Engineer: The target is a DinB-like domain-containing protein from Bacillaceae: MNEEMLFKQMKFIRYRTIAQLDATTEEIADEIPTGFNNNLRWNFGHVIISQENIITYFLGEKGILPDSYTTLFNRGTTPRDWNQEVPTLTALRKALEEQYDRMVALCSGKVSELGANPLIFGPEYQFKTLGEAIGFTNFHESVHQGNINSLKLALGVKDLWAVEK

The starting minibinder is: MTAYGLTPKQLENALEYLARQAKHANPRGRREYLSVIDQLKKANEDKDPEGMRRAATEFSEHFL

Predicted starting complex, target first:
Amino acid sequence: MNEEMLFKQMKFIRYRTIAQLDATTEEIADEIPTGFNNNLRWNFGHVIISQENIITYFLGEKGILPDSYTTLFNRGTTPRDWNQEVPTLTALRKALEEQYDRMVALCSGKVSELGANPLIFGPEYQFKTLGEAIGFTNFHESVHQGNINSLKLALGVKDLWAVEK
Amino acid sequence: MTAYGLTPKQLENALEYLARQAKHANPRGRREYLSVIDQLKKANEDKDPEGMRRAATEFSEHFL
């Protein structure tokens, strides 16, 4: 899989995640609708920490996000347990936007290289190259875009994406 | 080399990653991370390929 196609996909996916955030208000961001275990703010933060964790783990690098991102947004957390200050949507937007350039800086020229640490979901589902890890993060973010839209619909929010002119 | 294809260094890295995540997790999350750590260690000590496979799969789910 060529590097240009992977980063083009990542850039478009992130653009759409930011469009979802731009149509979200601070007052709806913390609502947890019936049947859900998280909220809109959690999903935006989760996309950020998950891409950082997956890519830096694959590279054998240390992550750069504040420790609060792990406590607030990591897999297995819930906004029902939040007991500390959370990032604003403006702060999350900035982090989402800056992260694309960081991923290009970390990964450019390396997509065919074996990662220091592979992801293995079973014998047939192994992600060993950095390009495969990038592809996995693109898939993972897209799943959370679906969660964000489902949360918005359950909350009665009709503006799923910011309108661009 | 482990039965699931993790080298000893990769296993060490997985255990270190989980320990770092556990350090910052709430009590429930910490228990989950520590459980995976214990499973990886036990499967490796017992030379249990099926146990290692299950533990590695559960470890990878912590990226989702």
């Amino acid at each position: 899989m060529n590097e240009e196609m992977l980063f083009k996909q990542m850039k478009f996916i992130r653009y759409r995640t930011i469009a979802q955030l731009d149509a979200t208000t601070e007052e709806i961001a913390d609502e947890i609708p019936t049947g859900f275990n998280n909220n809109l703010r959690w999903n935006f933060g989760h996309v950020i920490i998950s891409q950082e964790n997956i890519i830096t783990y694959f590279l054998g690098e240390k992550g750069i996000l504040p420790d609060s991102y792990t406590t607030l947004f990591n897999r297995g957390t819930t906004p029902r347990d939040w007991n500390q200050e959370v990032p604003t949507l403006t702060a999350l937007r900035k982090a989402l936007e800056e992260q694309y350039d960081r991923m290009v800086a970390l990964c450019s020229g390396k997509v065919s290289e074996l990662g220091a640490n592979p992801l293995i979901f079973g014998p047939e589902y192994q992600f060993k190259t950095l390009g495969e890890a990038i592809g996995f993060t693109n898939f993972h973010e897209s799943v959370h875009q679906g969660n964000i839209n489902s949360l918005k619909l359950a909350l009665g929010v009709k503006d799923l994406w910011a309108v661009e002119k | 080399m482990t039965a699931y294809g993790l080298t000893p260094k990769q296993l060490e890295n997985a255990l270190e990653y989980l320990a770092r995540q556990a350090k910052h997790a709430n009590p429930r999350g910490r228990r989950e991370y520590l459980s995976v750590i214990d499973q990886l260690k036990k499967a490796n000590e017992d030379k249990d390929p099926e146990g290692m496979r299950r533990a590695a799969t559960e470890f990878s789910e912590h990226f989702l």

Analyst: The structures and binding outcomes here are all predictions, with no experimental measurements behind them.

Engineer: How should the F59P mutant rank against the starting design?

Analyst: Below it in predicted binding. The binder's F59, in helix 3, rests against target Y57, whereas proline makes no lasting contact. The pose shifts, and despite some new contacts, binder H24 and S60 lose hydrogen bonds to the target. Proline probably costs both the packing and some helix regularity.

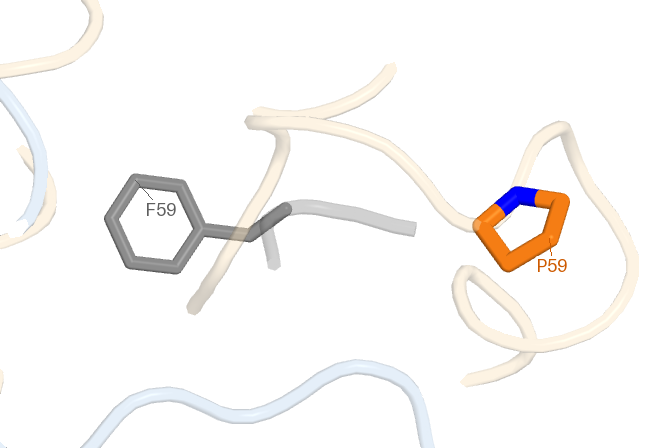
F59P with the old binder laid onto the new pose, old side chain gray and new one orange; target residues, blue in these close-ups, are too distant to appear. Dashes in these pictures mark polar contacts in a single prediction; the text follows the consensus of the predictions, so the two can differ.

Engineer: Is L64I predicted to strengthen or weaken binding?

Analyst: Neither; it stays about the same. At the binder's C-terminus, isoleucine touches target F121, F136 and H140 as leucine does, and keeps the backbone hydrogen bonds to target H46 and H140. Either greasy shape seems to suit this aromatic patch. The starting sequence remains the working design.

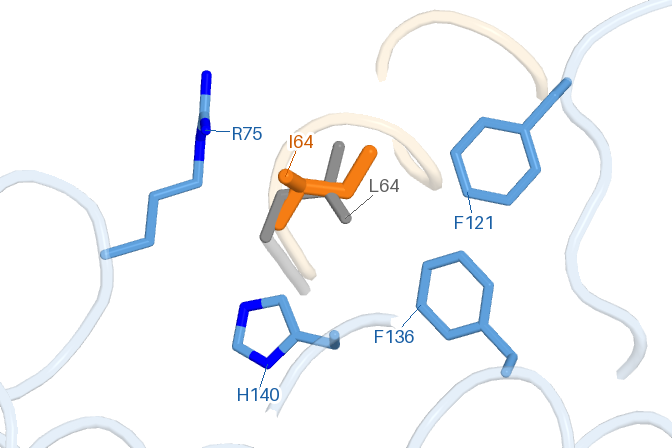
L64I with target R75, F121, F136 and H140.

Engineer: What's the binding outcome of Q10D?

Analyst: A large predicted reduction. In helix 1, the binder's Q10 hydrogen-bonds to the backbone of target A116 and lies against P118. With aspartate, the complex cannot be placed reliably. A shorter, negatively charged side chain with no hydrogen to donate probably cannot replace that bond.

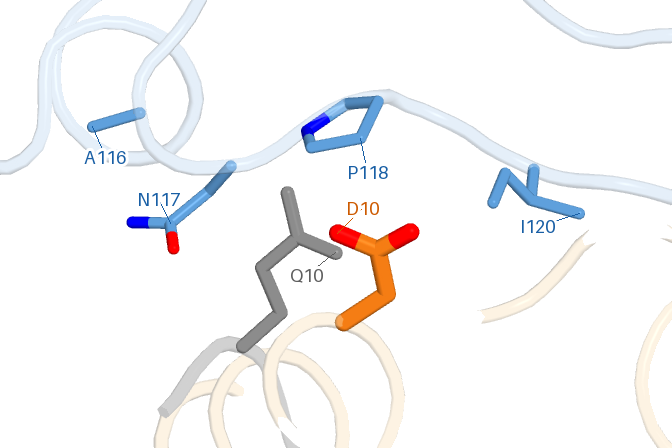
Q10D with target A116, N117, P118 and I120.

Engineer: So if I introduce A14V, does binding go down?

Analyst: No, it is predicted to go up. The alanine in helix 1 only grazes target Y57, while valine sits properly against the ring. Binder Y4, S60 and F63 also gain contacts with target Q126, L119 and F136, respectively. The extra hydrophobic bulk plausibly fills a gap, and A14V joins the working design.

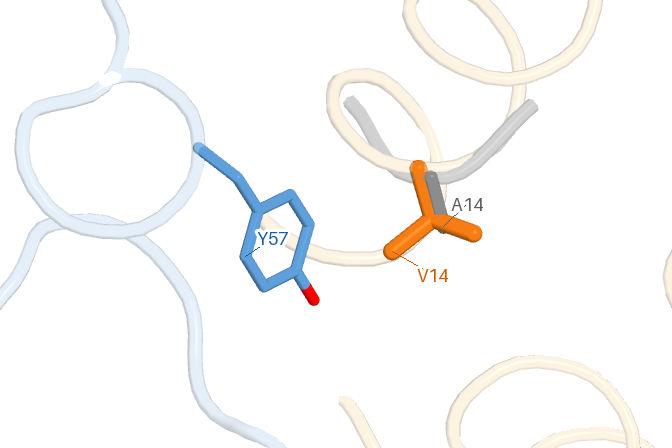
A14V with target Y57.

Engineer: Does F63L weaken binding?

Analyst: Yes, sharply, in the prediction. Near the end of helix 3, the binder's F63 nestles among target N53, I54, Y57, L119 and F136. Leucine retains only L119, and contacts gained elsewhere don't compensate. This pocket appears to need the broad, flat ring.

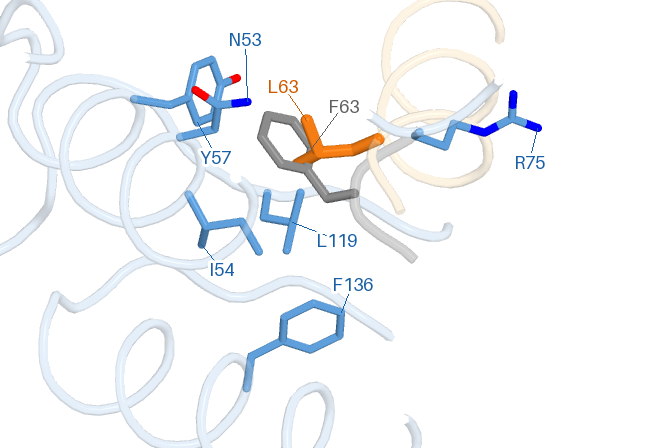
F63L with target N53, I54, Y57, R75, L119 and F136.

Engineer: How does L6Y stack up against the working design?

Analyst: Ahead of it in modelled binding. Leucine, in the binder's N-terminal loop, touches target P118; tyrosine spans both P118 and I120. Binder R28 gains a salt bridge to target D81, while Y4, T57 and S60 each lose some packing. The ring likely covers this nonpolar stretch better, and L6Y is carried forward with A14V.

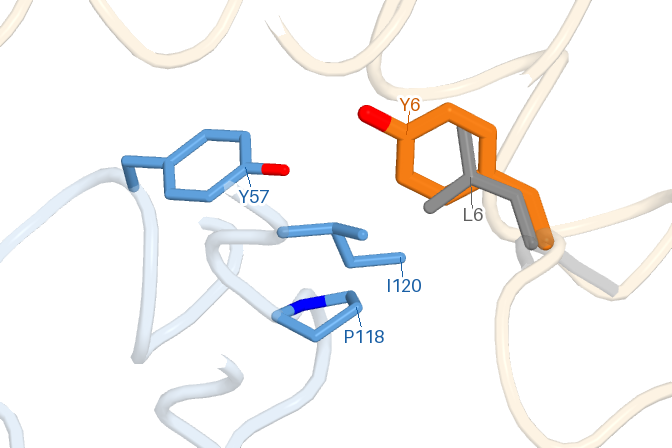
L6Y with target Y57, P118 and I120.

Engineer: Where should the N13R mutant rank?

Analyst: Below the working design in predicted binding. The binder's N13, in helix 1, lies against target N117 and hydrogen-bonds to it. Arginine still touches N117 but bonds to the backbone of target A116, which it also leans on. The R28 salt bridge disappears too. The short amide may simply be the better partner for N117.

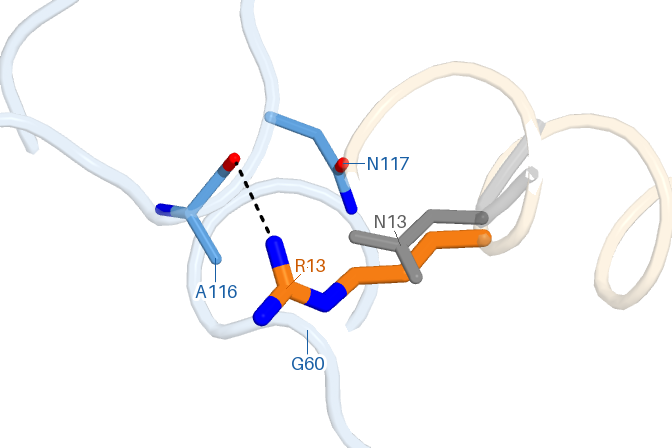
N13R with target G60, A116 and N117.

Engineer: Is F59I expected to strengthen or weaken binding?

Analyst: To weaken it greatly. Isoleucine fails to hold phenylalanine's contact with target Y57, and the salt bridge from binder R28 to target D81 goes. Being hydrophobic evidently isn't enough; like proline, isoleucine may lack the reach. The contacts don't explain why this drop is the steeper one.

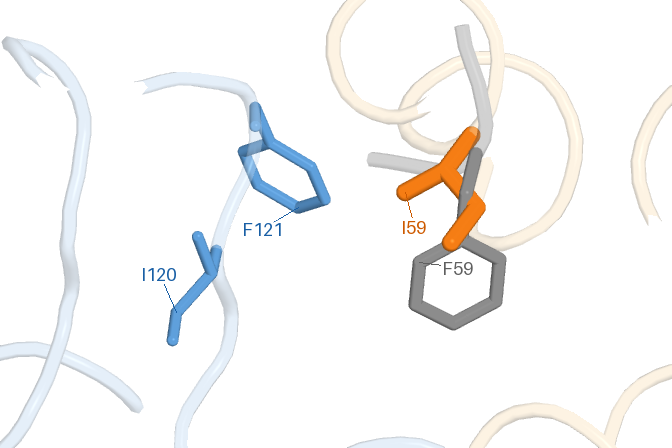
F59I with target I120 and F121, the old binder laid onto the new pose.

Engineer: What does R20Y do to binding?

Analyst: The prediction is a large reduction. The binder's R20, in helix 1, lies alongside target K62, and with tyrosine no dependable binding arrangement emerges. Both original residues are positively charged, so their contact is no salt bridge. Perhaps a flexible chain fits here where a rigid ring cannot.

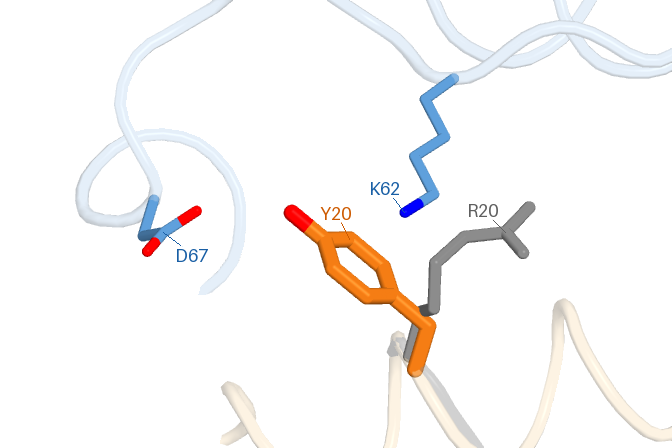
R20Y laid onto the earlier design's pose, with target K62 and D67.

Engineer: If I introduce G5P, does binding drop?

Analyst: No, the computed binding rises. Glycine and proline alike only brush target I120 from the N-terminal loop. The gains are in helix 3, where binder R53 now meets target G122 and P123, and binder A56 meets I120. Proline may stiffen the loop and help its surroundings settle, an indirect effect. The working design now carries G5P, L6Y and A14V.

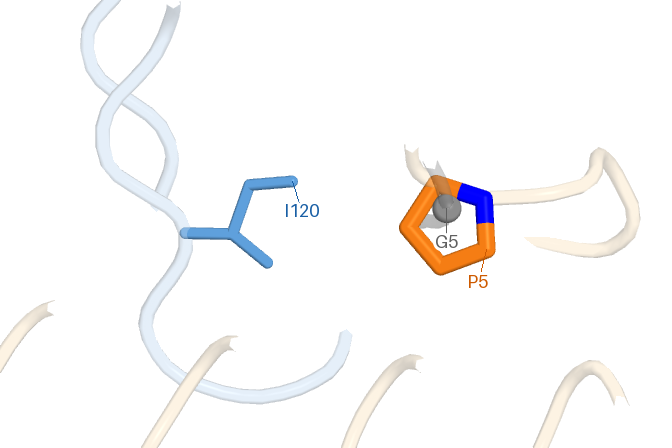
G5P with target I120.

Engineer: Does F63D weaken binding?

Analyst: Yes, it is predicted to weaken it severely, leaving the binder's placement uncertain. Phenylalanine fills the pocket formed by target N53, I54, Y57, L119 and F136. Aspartate removes the ring and offers a charge to mostly nonpolar surroundings, where shedding its water is likely costly.

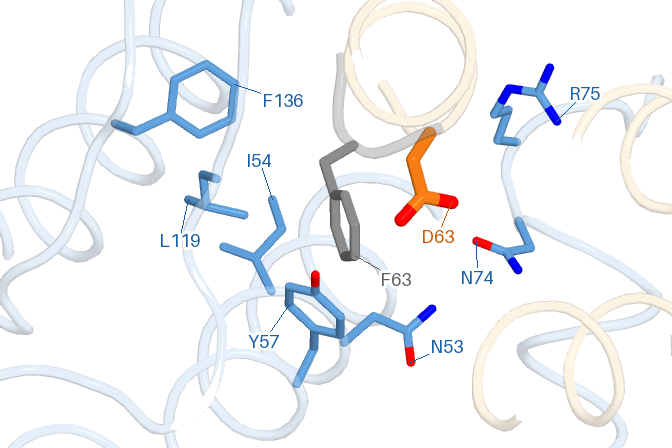
F63D with target N53, I54, Y57, N74, R75, L119 and F136.

Engineer: How does R53M compare with the working design?

Analyst: Roughly level in predicted binding. Methionine keeps this helix 3 position's contacts with target G122 and P123 and adds I120, which binder P5 also settles against. Arginine's charge therefore seems dispensable, with a long side chain being enough. The added contacts bring no clear benefit, so R53 stays.

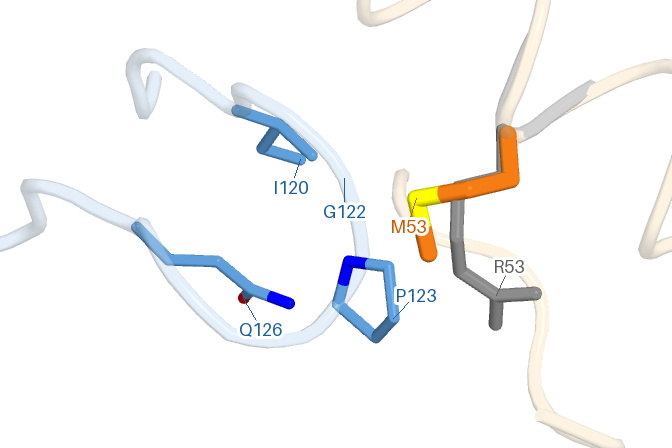
R53M with target I120, G122, P123 and Q126.

Engineer: How should N26A rank?

Analyst: Level with the working design, by prediction. The binder's N26, in the loop after helix 1, now only skims target G76 and D81, and alanine has no persistent contact. There seems to be little to lose at this edge of the interface. The swap isn't kept.

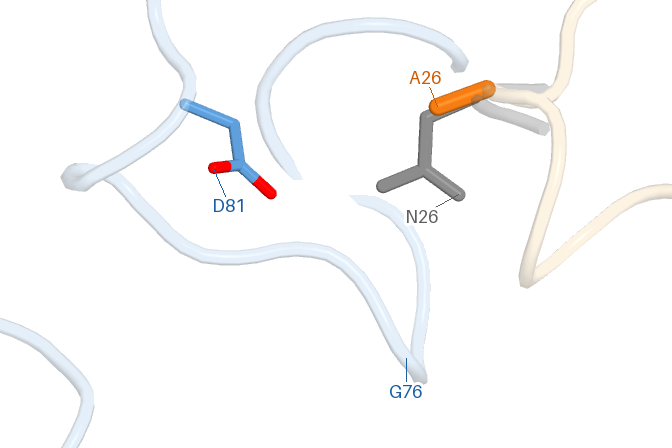
N26A with target G76 and D81.

Engineer: Is L64G predicted to strengthen binding or weaken it?

Analyst: Predicted to weaken it by a wide margin. Glycine keeps the backbone hydrogen bond to target H140 and adds one to R75, but leucine's packing against target F121 and F136 is gone. Since isoleucine is tolerated, the hydrophobic side chain looks like the essential part, and backbone bonds cannot stand in for it.

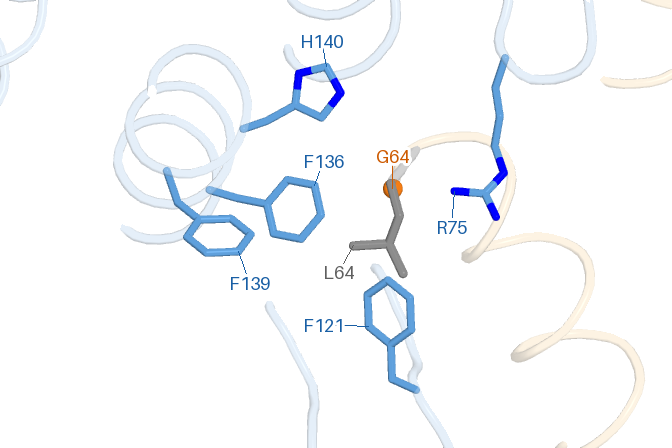
L64G with target R75, F121, F136, F139 and H140.

Engineer: What's the outcome of Q10R?

Analyst: A large reduction in modelled binding. Arginine still touches target P118 but loses glutamine's hydrogen bond to the A116 backbone. Binder Y6 also comes away from target P118 and I120, and binder R53 from G122. With both aspartate and arginine faring badly, the site probably needs a neutral donor of glutamine's length.

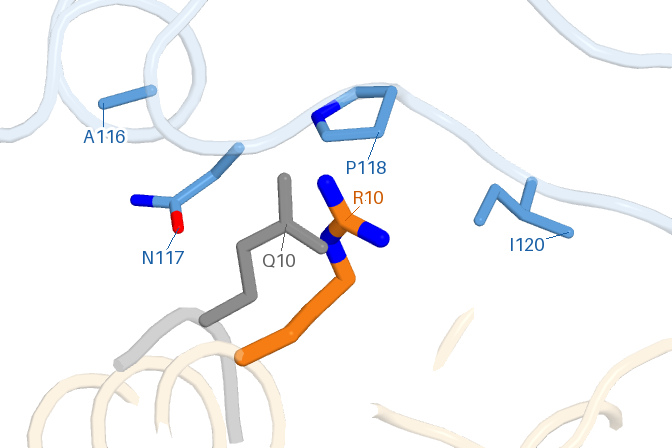
Q10R with target A116, N117, P118 and I120.

Engineer: So with F59M, does binding go down?

Analyst: No, it is expected to hold steady. Methionine preserves the contact with target Y57 that proline and isoleucine lose, which suggests that reaching Y57 matters more than being aromatic. Binder P5 and S60 gain packing against target I120, while binder Y17 loses its hold on target N53. F59 remains in the working design.

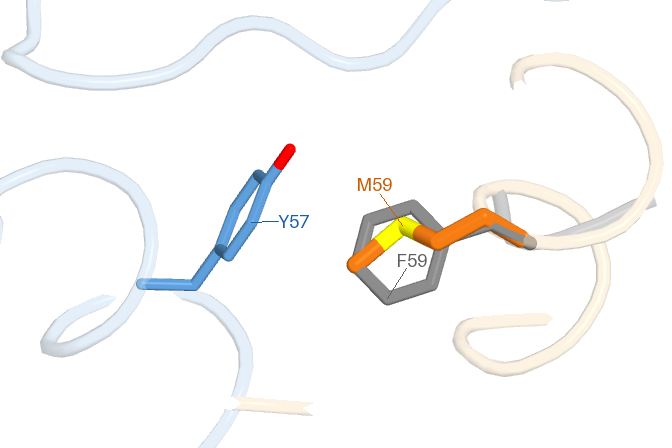
F59M with target Y57.

Engineer: Does F63M weaken binding?

Analyst: Yes, heavily, according to the prediction. Methionine keeps no stable contact in the pocket that phenylalanine fills, and neighboring binder L64 loses target F121. What serves at binder position 59 doesn't transfer here. Together with leucine and aspartate, this points to a need for the ring's size and shape.

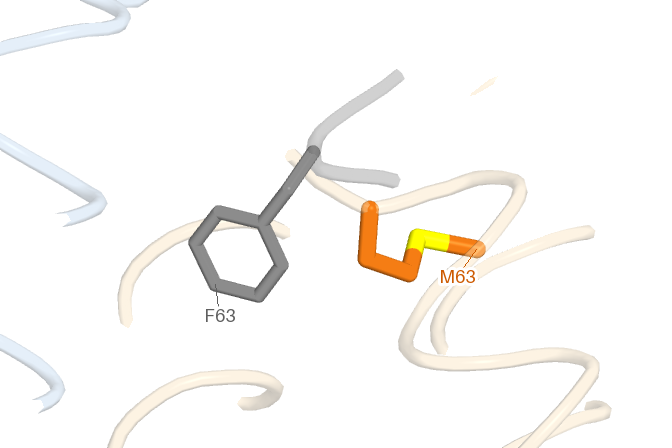
F63M with the old binder laid onto the new pose and no target residue near enough to draw.

Engineer: How does S60T stack up?

Analyst: Far behind the working design in predicted binding. Like serine, threonine in helix 3 touches target L119 and F121 and hydrogen-bonds to the I120 backbone, and it adds packing against I120. Those contacts don't explain the drop. Elsewhere, although binder T57 gains target G122, binder Y17 loses its hydrogen bond to target N53, R20 leaves target K62, and F63 leaves target F136. The extra methyl may wedge a tight interface apart.

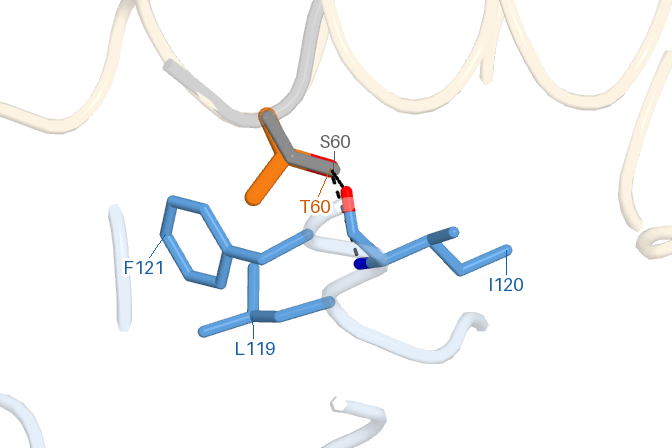
S60T with target L119, I120 and F121.

Engineer: How should R20H rank against the working design?

Analyst: Far below it, as predicted binding goes. Histidine gives up arginine's contact with target K62 and makes only glancing contact with D67, while binder R53 loses target G122. As with tyrosine, a ring seems a poor substitute for the long, flexible, positively charged side chain, though these swaps don't separate shape from charge.

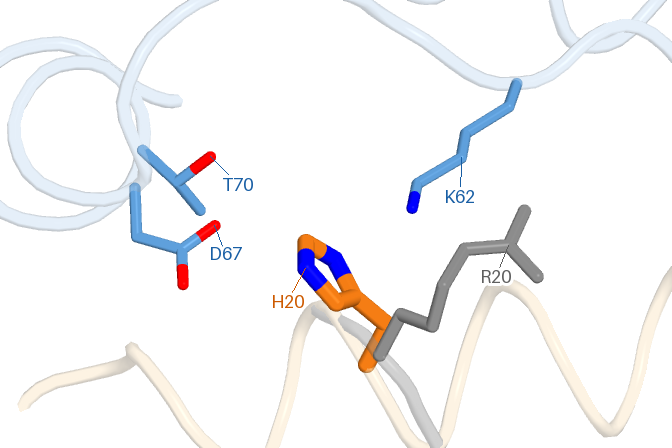
R20H with target K62, D67 and T70.

Engineer: Which design comes out best overall?

Analyst: The one carrying G5P, L6Y and A14V. It is predicted to bind far better than the start, with a confidently modelled interface: MTAYPYTPKQLENVLEYLARQAKHANPRGRREYLSVIDQLKKANEDKDPEGMRRAATEFSEHFL

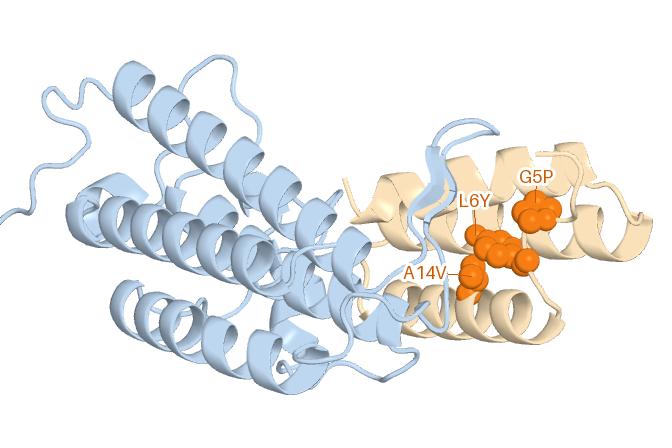
The whole final complex, target pale blue and binder pale orange, with side chains that differ from the start as orange spheres.

Engineer: What does this target want from a binder?

Analyst: The predictions favor a hydrophobic anchor at the binder's C-terminal end. That means phenylalanine at 63 in the pocket lined by target N53, I54, Y57, L119 and F136, and leucine or isoleucine at 64 against target F121 and F136. Target Y57 is well served by valine at binder position 14 and phenylalanine or methionine at 59.

Along target residues 116 to 121, they favor precisely sized polar side chains: binder Q10 bonding to the A116 backbone, N13 to N117, and S60 to the I120 backbone. The binder's N-terminal loop does better with tyrosine at 6, covering target P118 and I120, and proline at 5. Arginine is preferred at binder position 20, while 26 tolerates alanine and 53 tolerates methionine.

They argue against replacing the ring at 63, removing the side chain at 64, or putting proline or isoleucine at 59. Also avoid charged swaps at 10, arginine at 13, rings at 20, and even one extra methyl at 60.